Scientist: A histidine on an exposed strand marks this site on the target, an FdtA/QdtA family cupin domain-containing protein from Betaproteobacteria.

The target sequence is MLSTLDGIAGTTQLPAGVALVSVASCKDARGRLFALEQPSPVPFPPVRTFVIRDVPPGQARGRHAQSCHEFLWLLSGSCVATVHDGRTGATIHLRAEEHALTMAPGVWIGLGDFEHGTVLLVLASKRYSETQSFSEPQPALIAAHTQRS

The starting minibinder, 77 residues long, is GSYIGYASSDGEKVGDVKIERSGKNKWTLEFVPYTRKYNEVELSFKDVETVEEAVEEAENSLKSFGIDVEITVEEEQ

Predicted starting complex, target first:
């Protein structure tokens, strides 16, 4: 389920283009299976998949906004994600398996406080060579991808 | 001000809540769940004058993350 910011009377102050989604699994005598399918839990067609692991203590990752959709899912461990849309931010403590973080293009993200042994899987909607990176949130880009009609 | 308490779902406590004033008309929320059903989150709010408004904003924001709860807090002395 995508959580969207659906402000009424100017009351919702969550970062736009950010959602937490559940990742279902099937467990039996053969172990546990997780599946990442479209449109749920992955709300965009992934083009690039990469893994971040072995992040040293105190080291941050990300600290940028990118021109693609991203889906962040921990296979093990935990980390802390700080996200910002240019107006407001949120801090989300991510743990392995049960939930993933999705982001629209233009959302700024910083990742830190990686637990030892943490493995982060990232799905992205563009090839690396086609992705623009920005040091700050891109509100116009976020708006273009969160208001479809 | 600083306000502490809990969030409830259908009369059952599901997590700890802290709401703090962080500046003029600015507040922060920290939600620490008791179960793996939810994520721990920290949020901030602007243009919010009173704690009653901050509680309402917190409830609305948590609901957007799938955390449909009522918040009960008291001022921390």
């Amino acid at each position: 389920m995508l959580s969207t910011l659906d402000g009424i009377a100017g009351t919702t102050q969550l970062p736009a283009g950010v959602a937490l989604v559940s990742v279902a699994s099937c467990k039996d005598a053969r172990g546990r299976l997780f599946a990442l399918e479209q449109p749920s839990p992955v709300p965009f067609p992934p083009v690039r998949t990469f893994v971040i692991r072995d992040v040293p203590p105190g080291q941050a990752r990300g600290r940028h906004a990118q021109s693609c959709h991203e889906f962040l899912w921990l296979l093990s461990g935990s980390c802390v994600a700080t996200v910002h849309d240019g107006r407001t931010g949120a801090t989300i403590h991510l743990r392995a398996e049960e939930h993933a973080l999705t982001m629209a293009p233009g959302v700024w993200i910083g990742l830190g406080d990686f637990e030892h042994g943490t493995v982060l899987l990232v799905l992205a909607s563009k090839r690396y060579s086609e992705t623009q990176s920005f040091s700050e949130p891109q509100p116009a880009l976020i708006a273009a991808h969160t208001q479809r009609s | 001000g600083s306000y502490i308490g809990y969030a409830s779902s259908d009369g059952e406590k599901v997590g700890d809540v802290k709401i703090e004033r962080s500046g003029k008309n600015k507040w922060t929320l920290e939600f620490v769940p008791y179960t793996r059903k939810y994520n721990e989150v920290e949020l901030s709010f602007k243009d919010v004058e009173t704690v009653e408004e901050a509680v309402e904003e917190a409830e609305n924001s948590l609901k957007s993350f799938g955390i449909d709860v009522e918040i009960t807090v008291e001022e921390e002395q």

How do they meet?

Colleague: Binder E40 and E42 pair their backbones with that histidine, H93, and with target T91. Binder L43, S61 and F65 gather around target L14. Every structure and outcome here is computed, with no affinity measured. Each mutant is compared with the incumbent, the best design so far.

Scientist: How would S44A change the interaction with the target?

Colleague: It likely wouldn't change it, so the incumbent stays. The serine, on the binder's pairing strand, only grazes target Q13, T88 and G89, and alanine still grazes Q13 and G89. Binder S61 gains a hydrogen bond to the Q13 backbone. The lost hydroxyl seems dispensable.

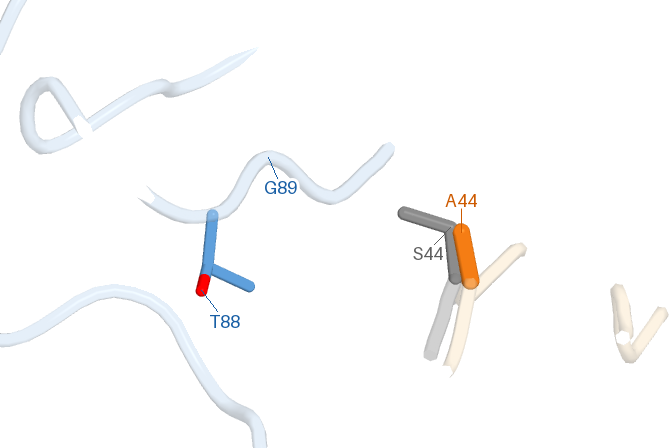
S44A near target T88 and G89, with the old side chain gray, the new one orange and target residues blue. The close-ups each come from a single predicted structure, whose polar contacts are dashed; the text counts only contacts that most of the models share.

Scientist: What does L43G do to affinity?

Colleague: It sharply reduces predicted affinity. This strand leucine rests against target L14 and A90, and the mutant has no reliable pose. Glycine probably strips out hydrophobic contact and loosens the strand.

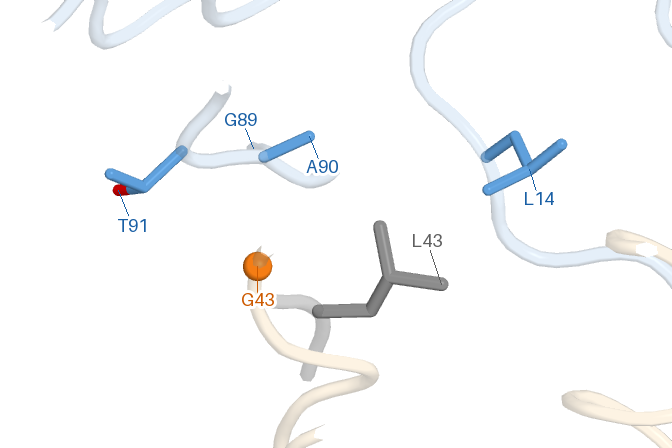
L43G laid onto the earlier pose, beside target L14, A90 and T91.

Scientist: Rank E42K against the incumbent: which binds more strongly?

Colleague: The incumbent, by prediction. Lysine keeps the backbone pairing with target T91 but loses glutamate's packing against it, and a new backbone hydrogen bond from binder S44 to target T88 doesn't compensate. The reversed charge may contribute.

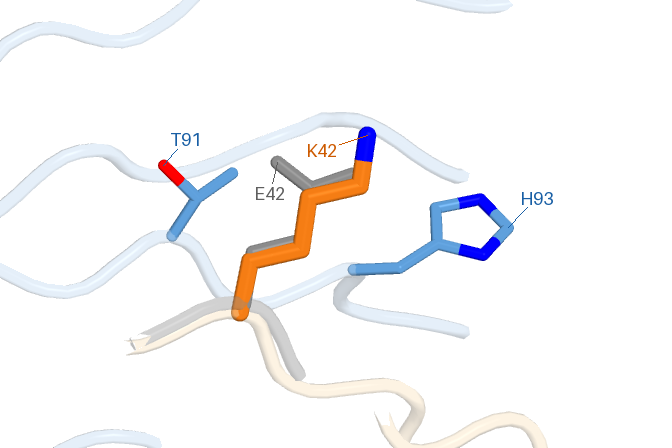
E42K beside target T91 and H93.

Scientist: Does F45Y make it bind better?

Colleague: No, modelled binding is worse. The phenylalanine on the strand lies against target Q13, whereas tyrosine meets T88 in a shifted pose. Binder E42 loses its packing with T91, L43 with L14, and K46 its backbone bond to Q13. The added hydroxyl apparently doesn't fit the original arrangement.

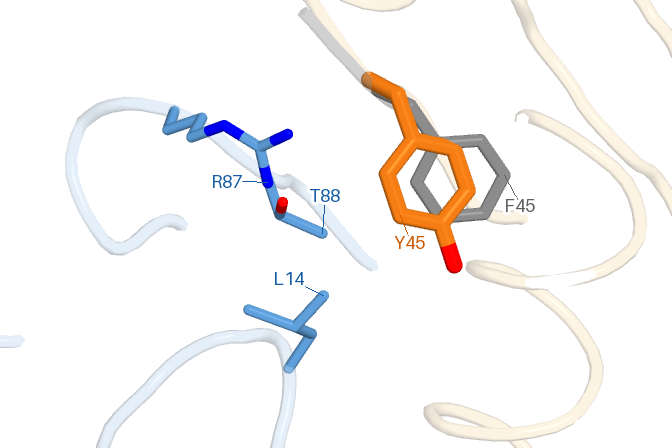
F45Y near target L14, R87 and T88, with the old binder laid onto the new pose.

Scientist: How would S61F affect the interaction?

Colleague: It is predicted to weaken it greatly. This small helix residue touches target L14, and with phenylalanine no dependable pose emerges. There may be no room for a ring.

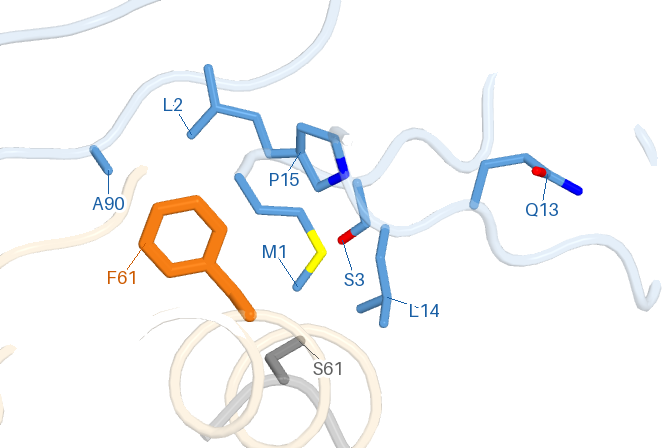
S61F with target Q13, L14, P15 and nearby residues.

Scientist: What happens to affinity with F45T?

Colleague: It falls steeply in the prediction, and the binder can't be placed with confidence. Threonine is probably too short to replace the ring's broad contact with target Q13.

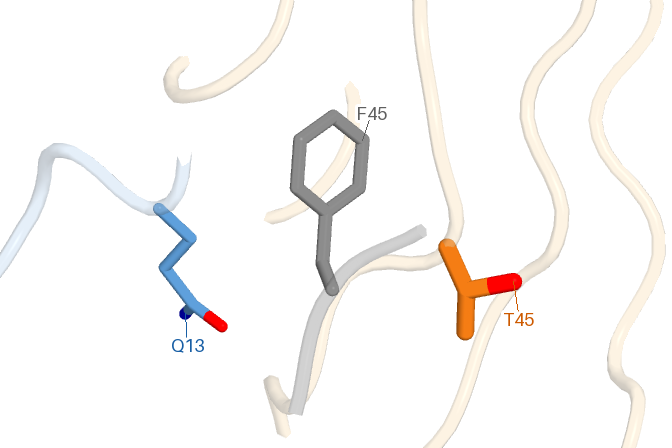
F45T laid onto the earlier pose, beside target Q13.

Scientist: Which binds more strongly, N39T or the incumbent?

Colleague: The mutant appears stronger in the prediction and becomes the incumbent. In the loop before the strand, threonine keeps asparagine's contact with target L20 and its hydrogen bond to H99. It drops the bond to the H93 backbone, and binder Y38 loses its backbone bond to target R95. Those losses don't explain a gain, though threonine's methyl may suit the nonpolar L20.

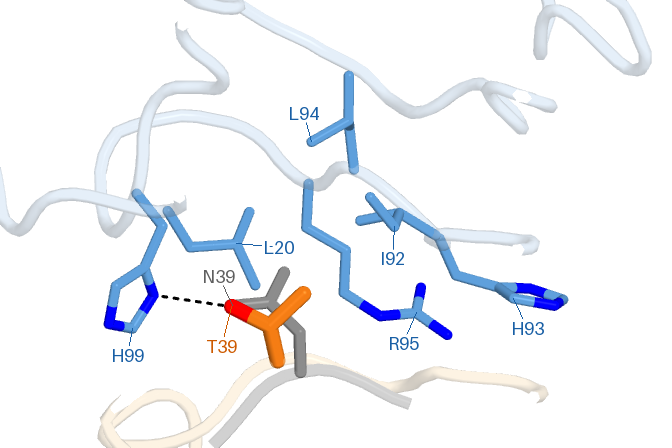
N39T among target L20, H93, R95 and H99.

Scientist: With T39 carried forward, does E40D improve binding?

Colleague: No, computed binding is far worse, with no trustworthy pose. In the incumbent, this loop glutamate pairs backbones with target H93, lies against it and forms a salt bridge with R95. Aspartate keeps the charge but is one carbon shorter, which suggests that reach matters.

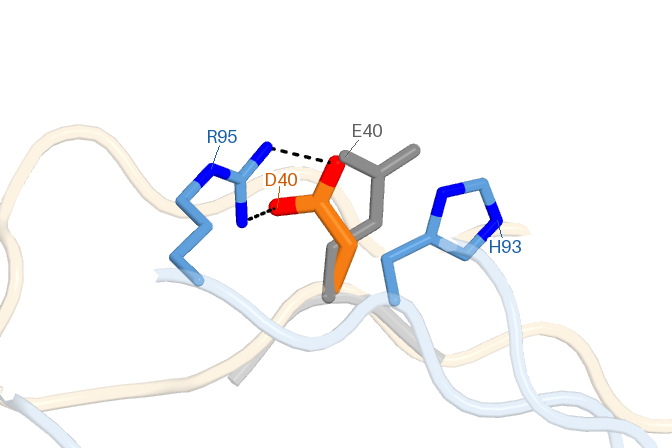
E40D beside target H93 and R95.

Scientist: How would E42F alter the interaction?

Colleague: It is expected to weaken it severely. Glutamate pairs with target T91 and leans on it, while phenylalanine yields no credible pose. A rigid, uncharged ring may suit this polar spot poorly.

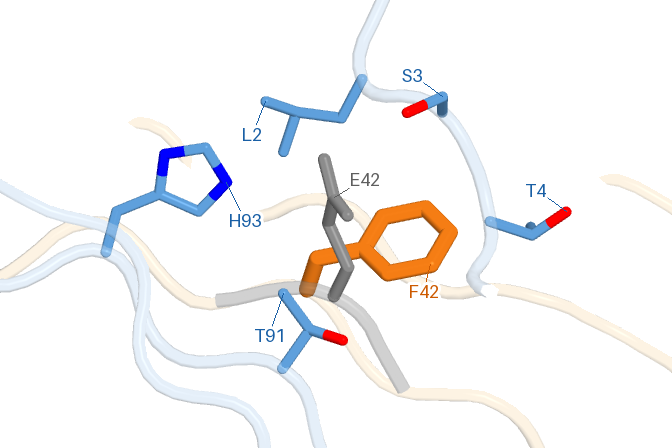
E42F with target T91, H93 and nearby residues.

Scientist: What does S61E do to affinity?

Colleague: It cuts predicted affinity heavily and leaves the pose uncertain. A longer, charged side chain replaces serine beside the hydrophobic target L14. Since phenylalanine fares badly too, limited space is a plausible shared cause.

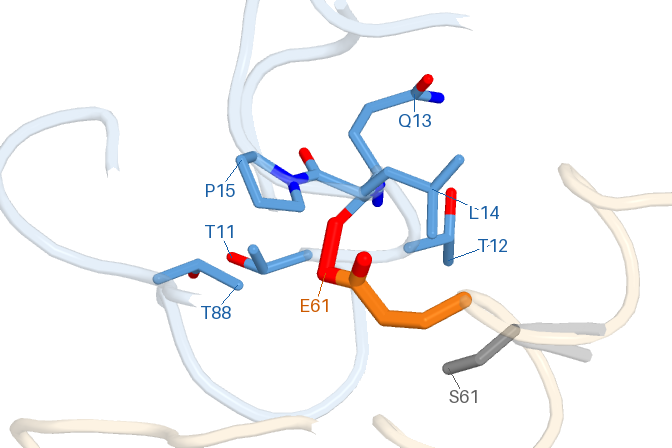
S61E with target Q13, L14, T88 and nearby residues.

Scientist: How does R36M rank against the incumbent?

Colleague: The incumbent is predicted to bind far more strongly. This loop arginine lies against target E98, and methionine gives no settled pose. Losing a positive charge beside an acidic residue may be the cost.

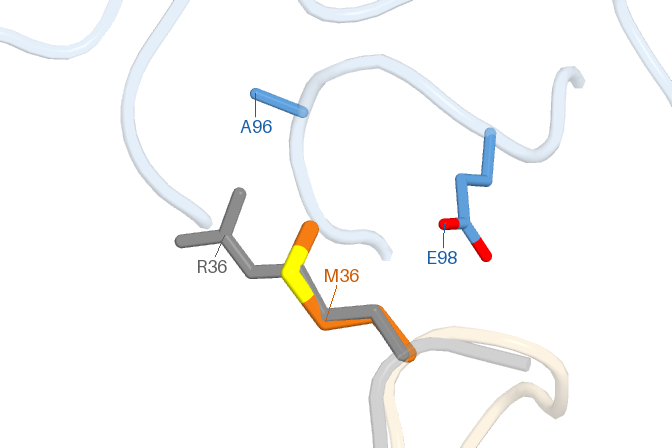
R36M near target A96 and E98.

Scientist: Does E57Y help binding?

Colleague: No, modelled binding is much worse. The helix glutamate touches target Q13, whereas tyrosine meets L14 and T88, hydrogen bonding to the latter. The pose shifts, pairing binder S44 with target G89 and bringing binder F65 against P15 and V18. But binder V41, L43 and F45 lose their contacts with I92, L14 and Q13, respectively. The new contacts seem a poor trade for the strand's packing.

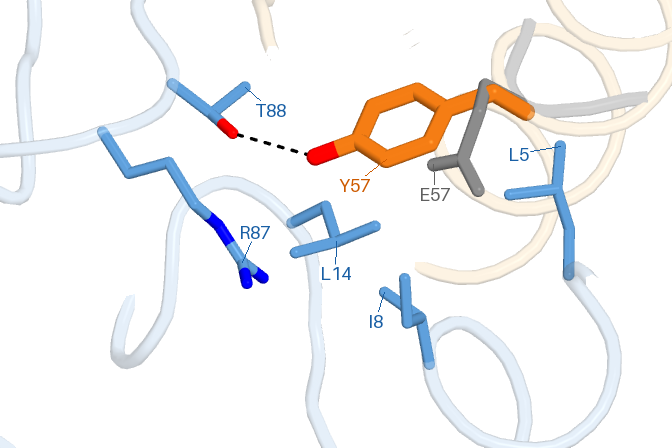
E57Y near target L14, R87 and T88, with the old binder laid onto the new pose.

Scientist: How would K46Y change the interaction?

Colleague: It would weaken it greatly, by prediction. This strand lysine bonds through its backbone to target Q13 and also hydrogen bonds to the R87 backbone. Tyrosine gives no reliable pose, perhaps because a stiff ring can't stand in for a flexible chain tipped with an amine.

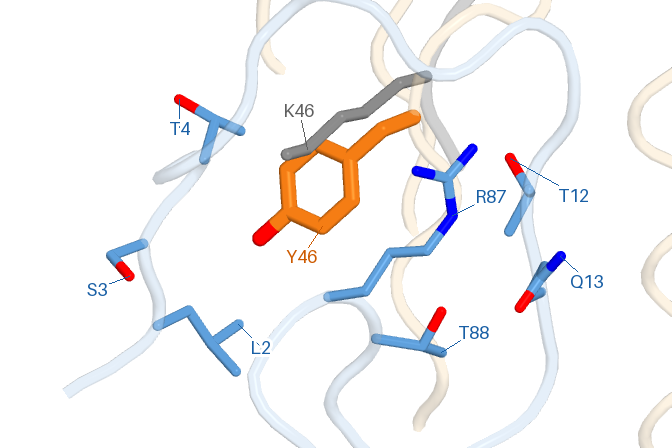
K46Y with target Q13, R87, T88 and nearby residues.

Scientist: What is the effect of E42L on affinity?

Colleague: A large predicted drop, with no convincing pose. Leucine is smaller than phenylalanine yet also fails to replace glutamate against target T91, so ring bulk is unlikely to be the whole story.

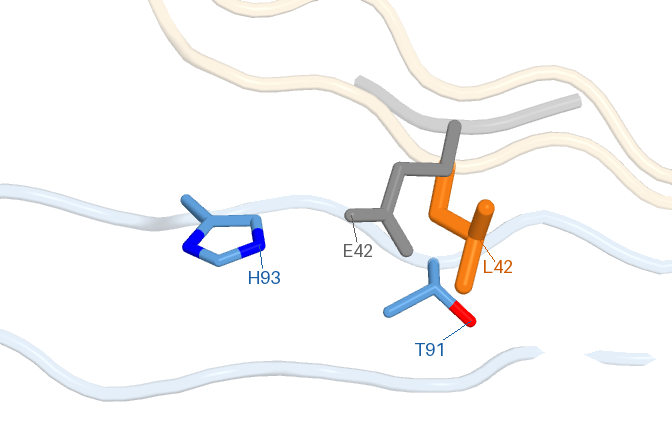
E42L beside target T91 and H93.

Scientist: Between F45Q and the incumbent, which binds more strongly?

Colleague: The incumbent, by a wide computed margin. Glutamine could in principle hydrogen bond with target Q13, but the mutant has no dependable pose. The flat, nonpolar face of phenylalanine seems more useful there.

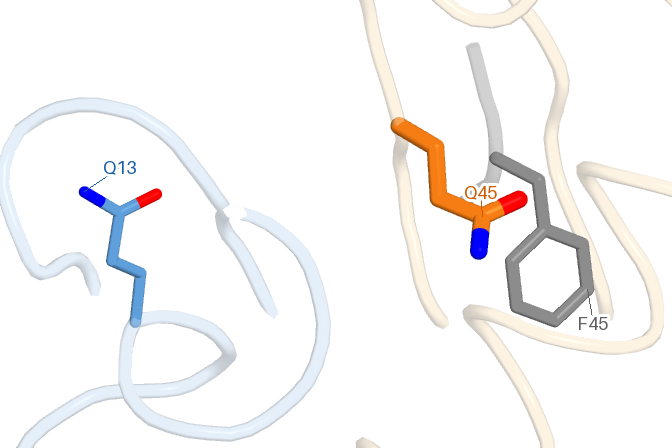
F45Q beside target Q13.

Scientist: Does E42Q make it bind better?

Colleague: No, predicted binding is far worse. Yet glutamine keeps both the pairing and the packing with target T91 and adds a hydrogen bond to H93, while binder E57 gains contact with target G10. The contacts don't explain this. Every substitution here removes the carboxylate, which may matter, but lysine costs less than glutamine, so simple charge is an incomplete answer.

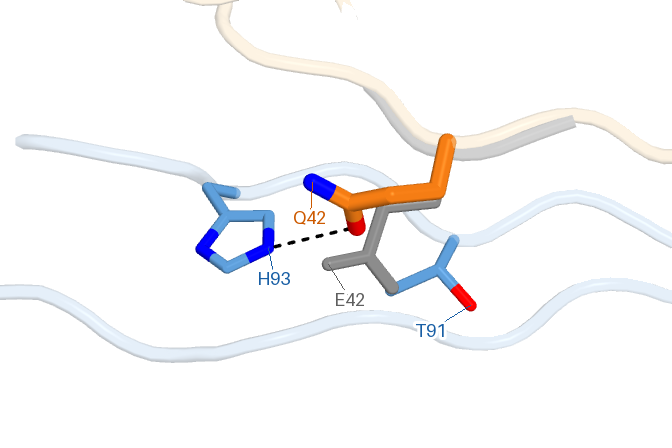
E42Q beside target T91 and H93.

Scientist: How would F45W affect the interaction?

Colleague: It is expected to weaken it drastically, and the pose becomes uncertain. Tryptophan stays aromatic but may be too large for phenylalanine's place against target Q13. Alongside tyrosine, threonine and glutamine, it points to a need for both the size and the nonpolar character of phenylalanine.

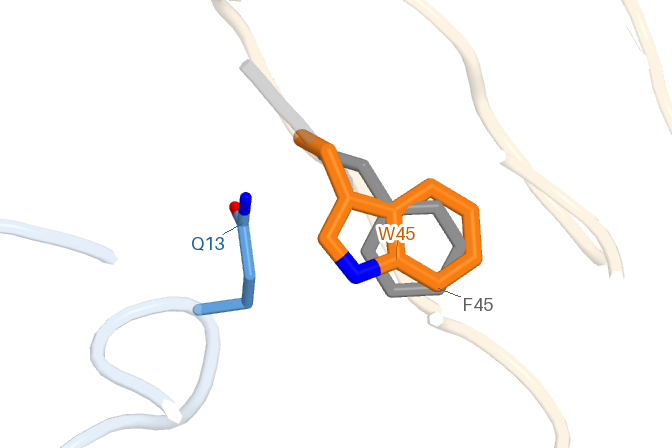
F45W laid onto the earlier pose, beside target Q13.

Scientist: What does S44N do to affinity?

Colleague: It raises predicted affinity, and this mutant becomes the incumbent. Where serine only skims target Q13 and T88, asparagine hydrogen bonds to the backbone of G89. Its longer amide probably reaches a partner that the side chains of serine and alanine don't engage.

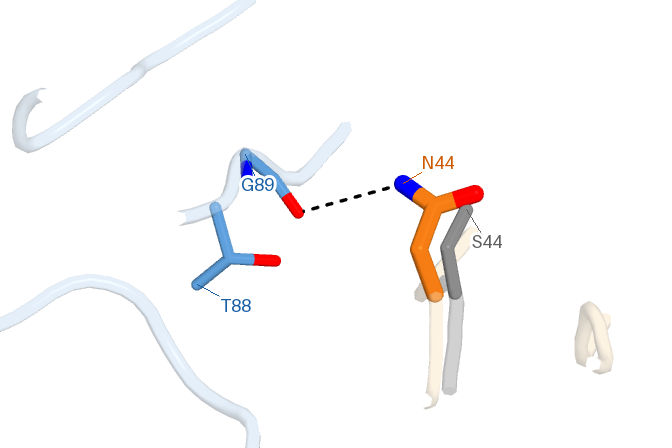
S44N beside target T88 and G89.

Scientist: Which design comes out best overall?

Colleague: The one carrying N39T and S44N, which has a confidently modelled interface and is predicted to bind far better than the start.

Its sequence is GSYIGYASSDGEKVGDVKIERSGKNKWTLEFVPYTRKYTEVELNFKDVETVEEAVEEAENSLKSFGIDVEITVEEEQ

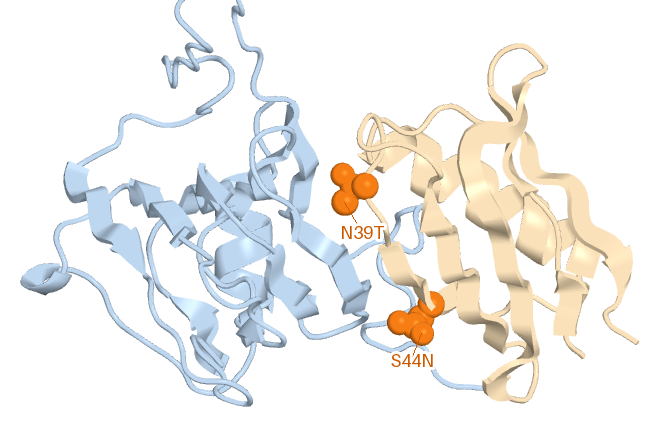
The final complex, with the target pale blue, the binder pale orange and side chains that differ from the start as orange spheres.

Scientist: So what does this target want from a binder?

Colleague: The predictions favor backbone pairing with target T91 and H93, with glutamates at binder positions 40 and 42. They favor leucine at 43 against target L14 and A90, phenylalanine at 45 against Q13, and a small residue at 61 beside L14. Threonine at 39 suits target L20, and asparagine at 44 reaches the G89 backbone. Binder R36, K46 and E57 are best kept, while V41 and F65 supply hydrophobic contacts whose importance is untested.

They disfavor rings at 42, 46, 57 and 61, and even conservative substitutions at 40, 42 and 45. Above all, they argue against gaining new contacts at the expense of the strand's packing.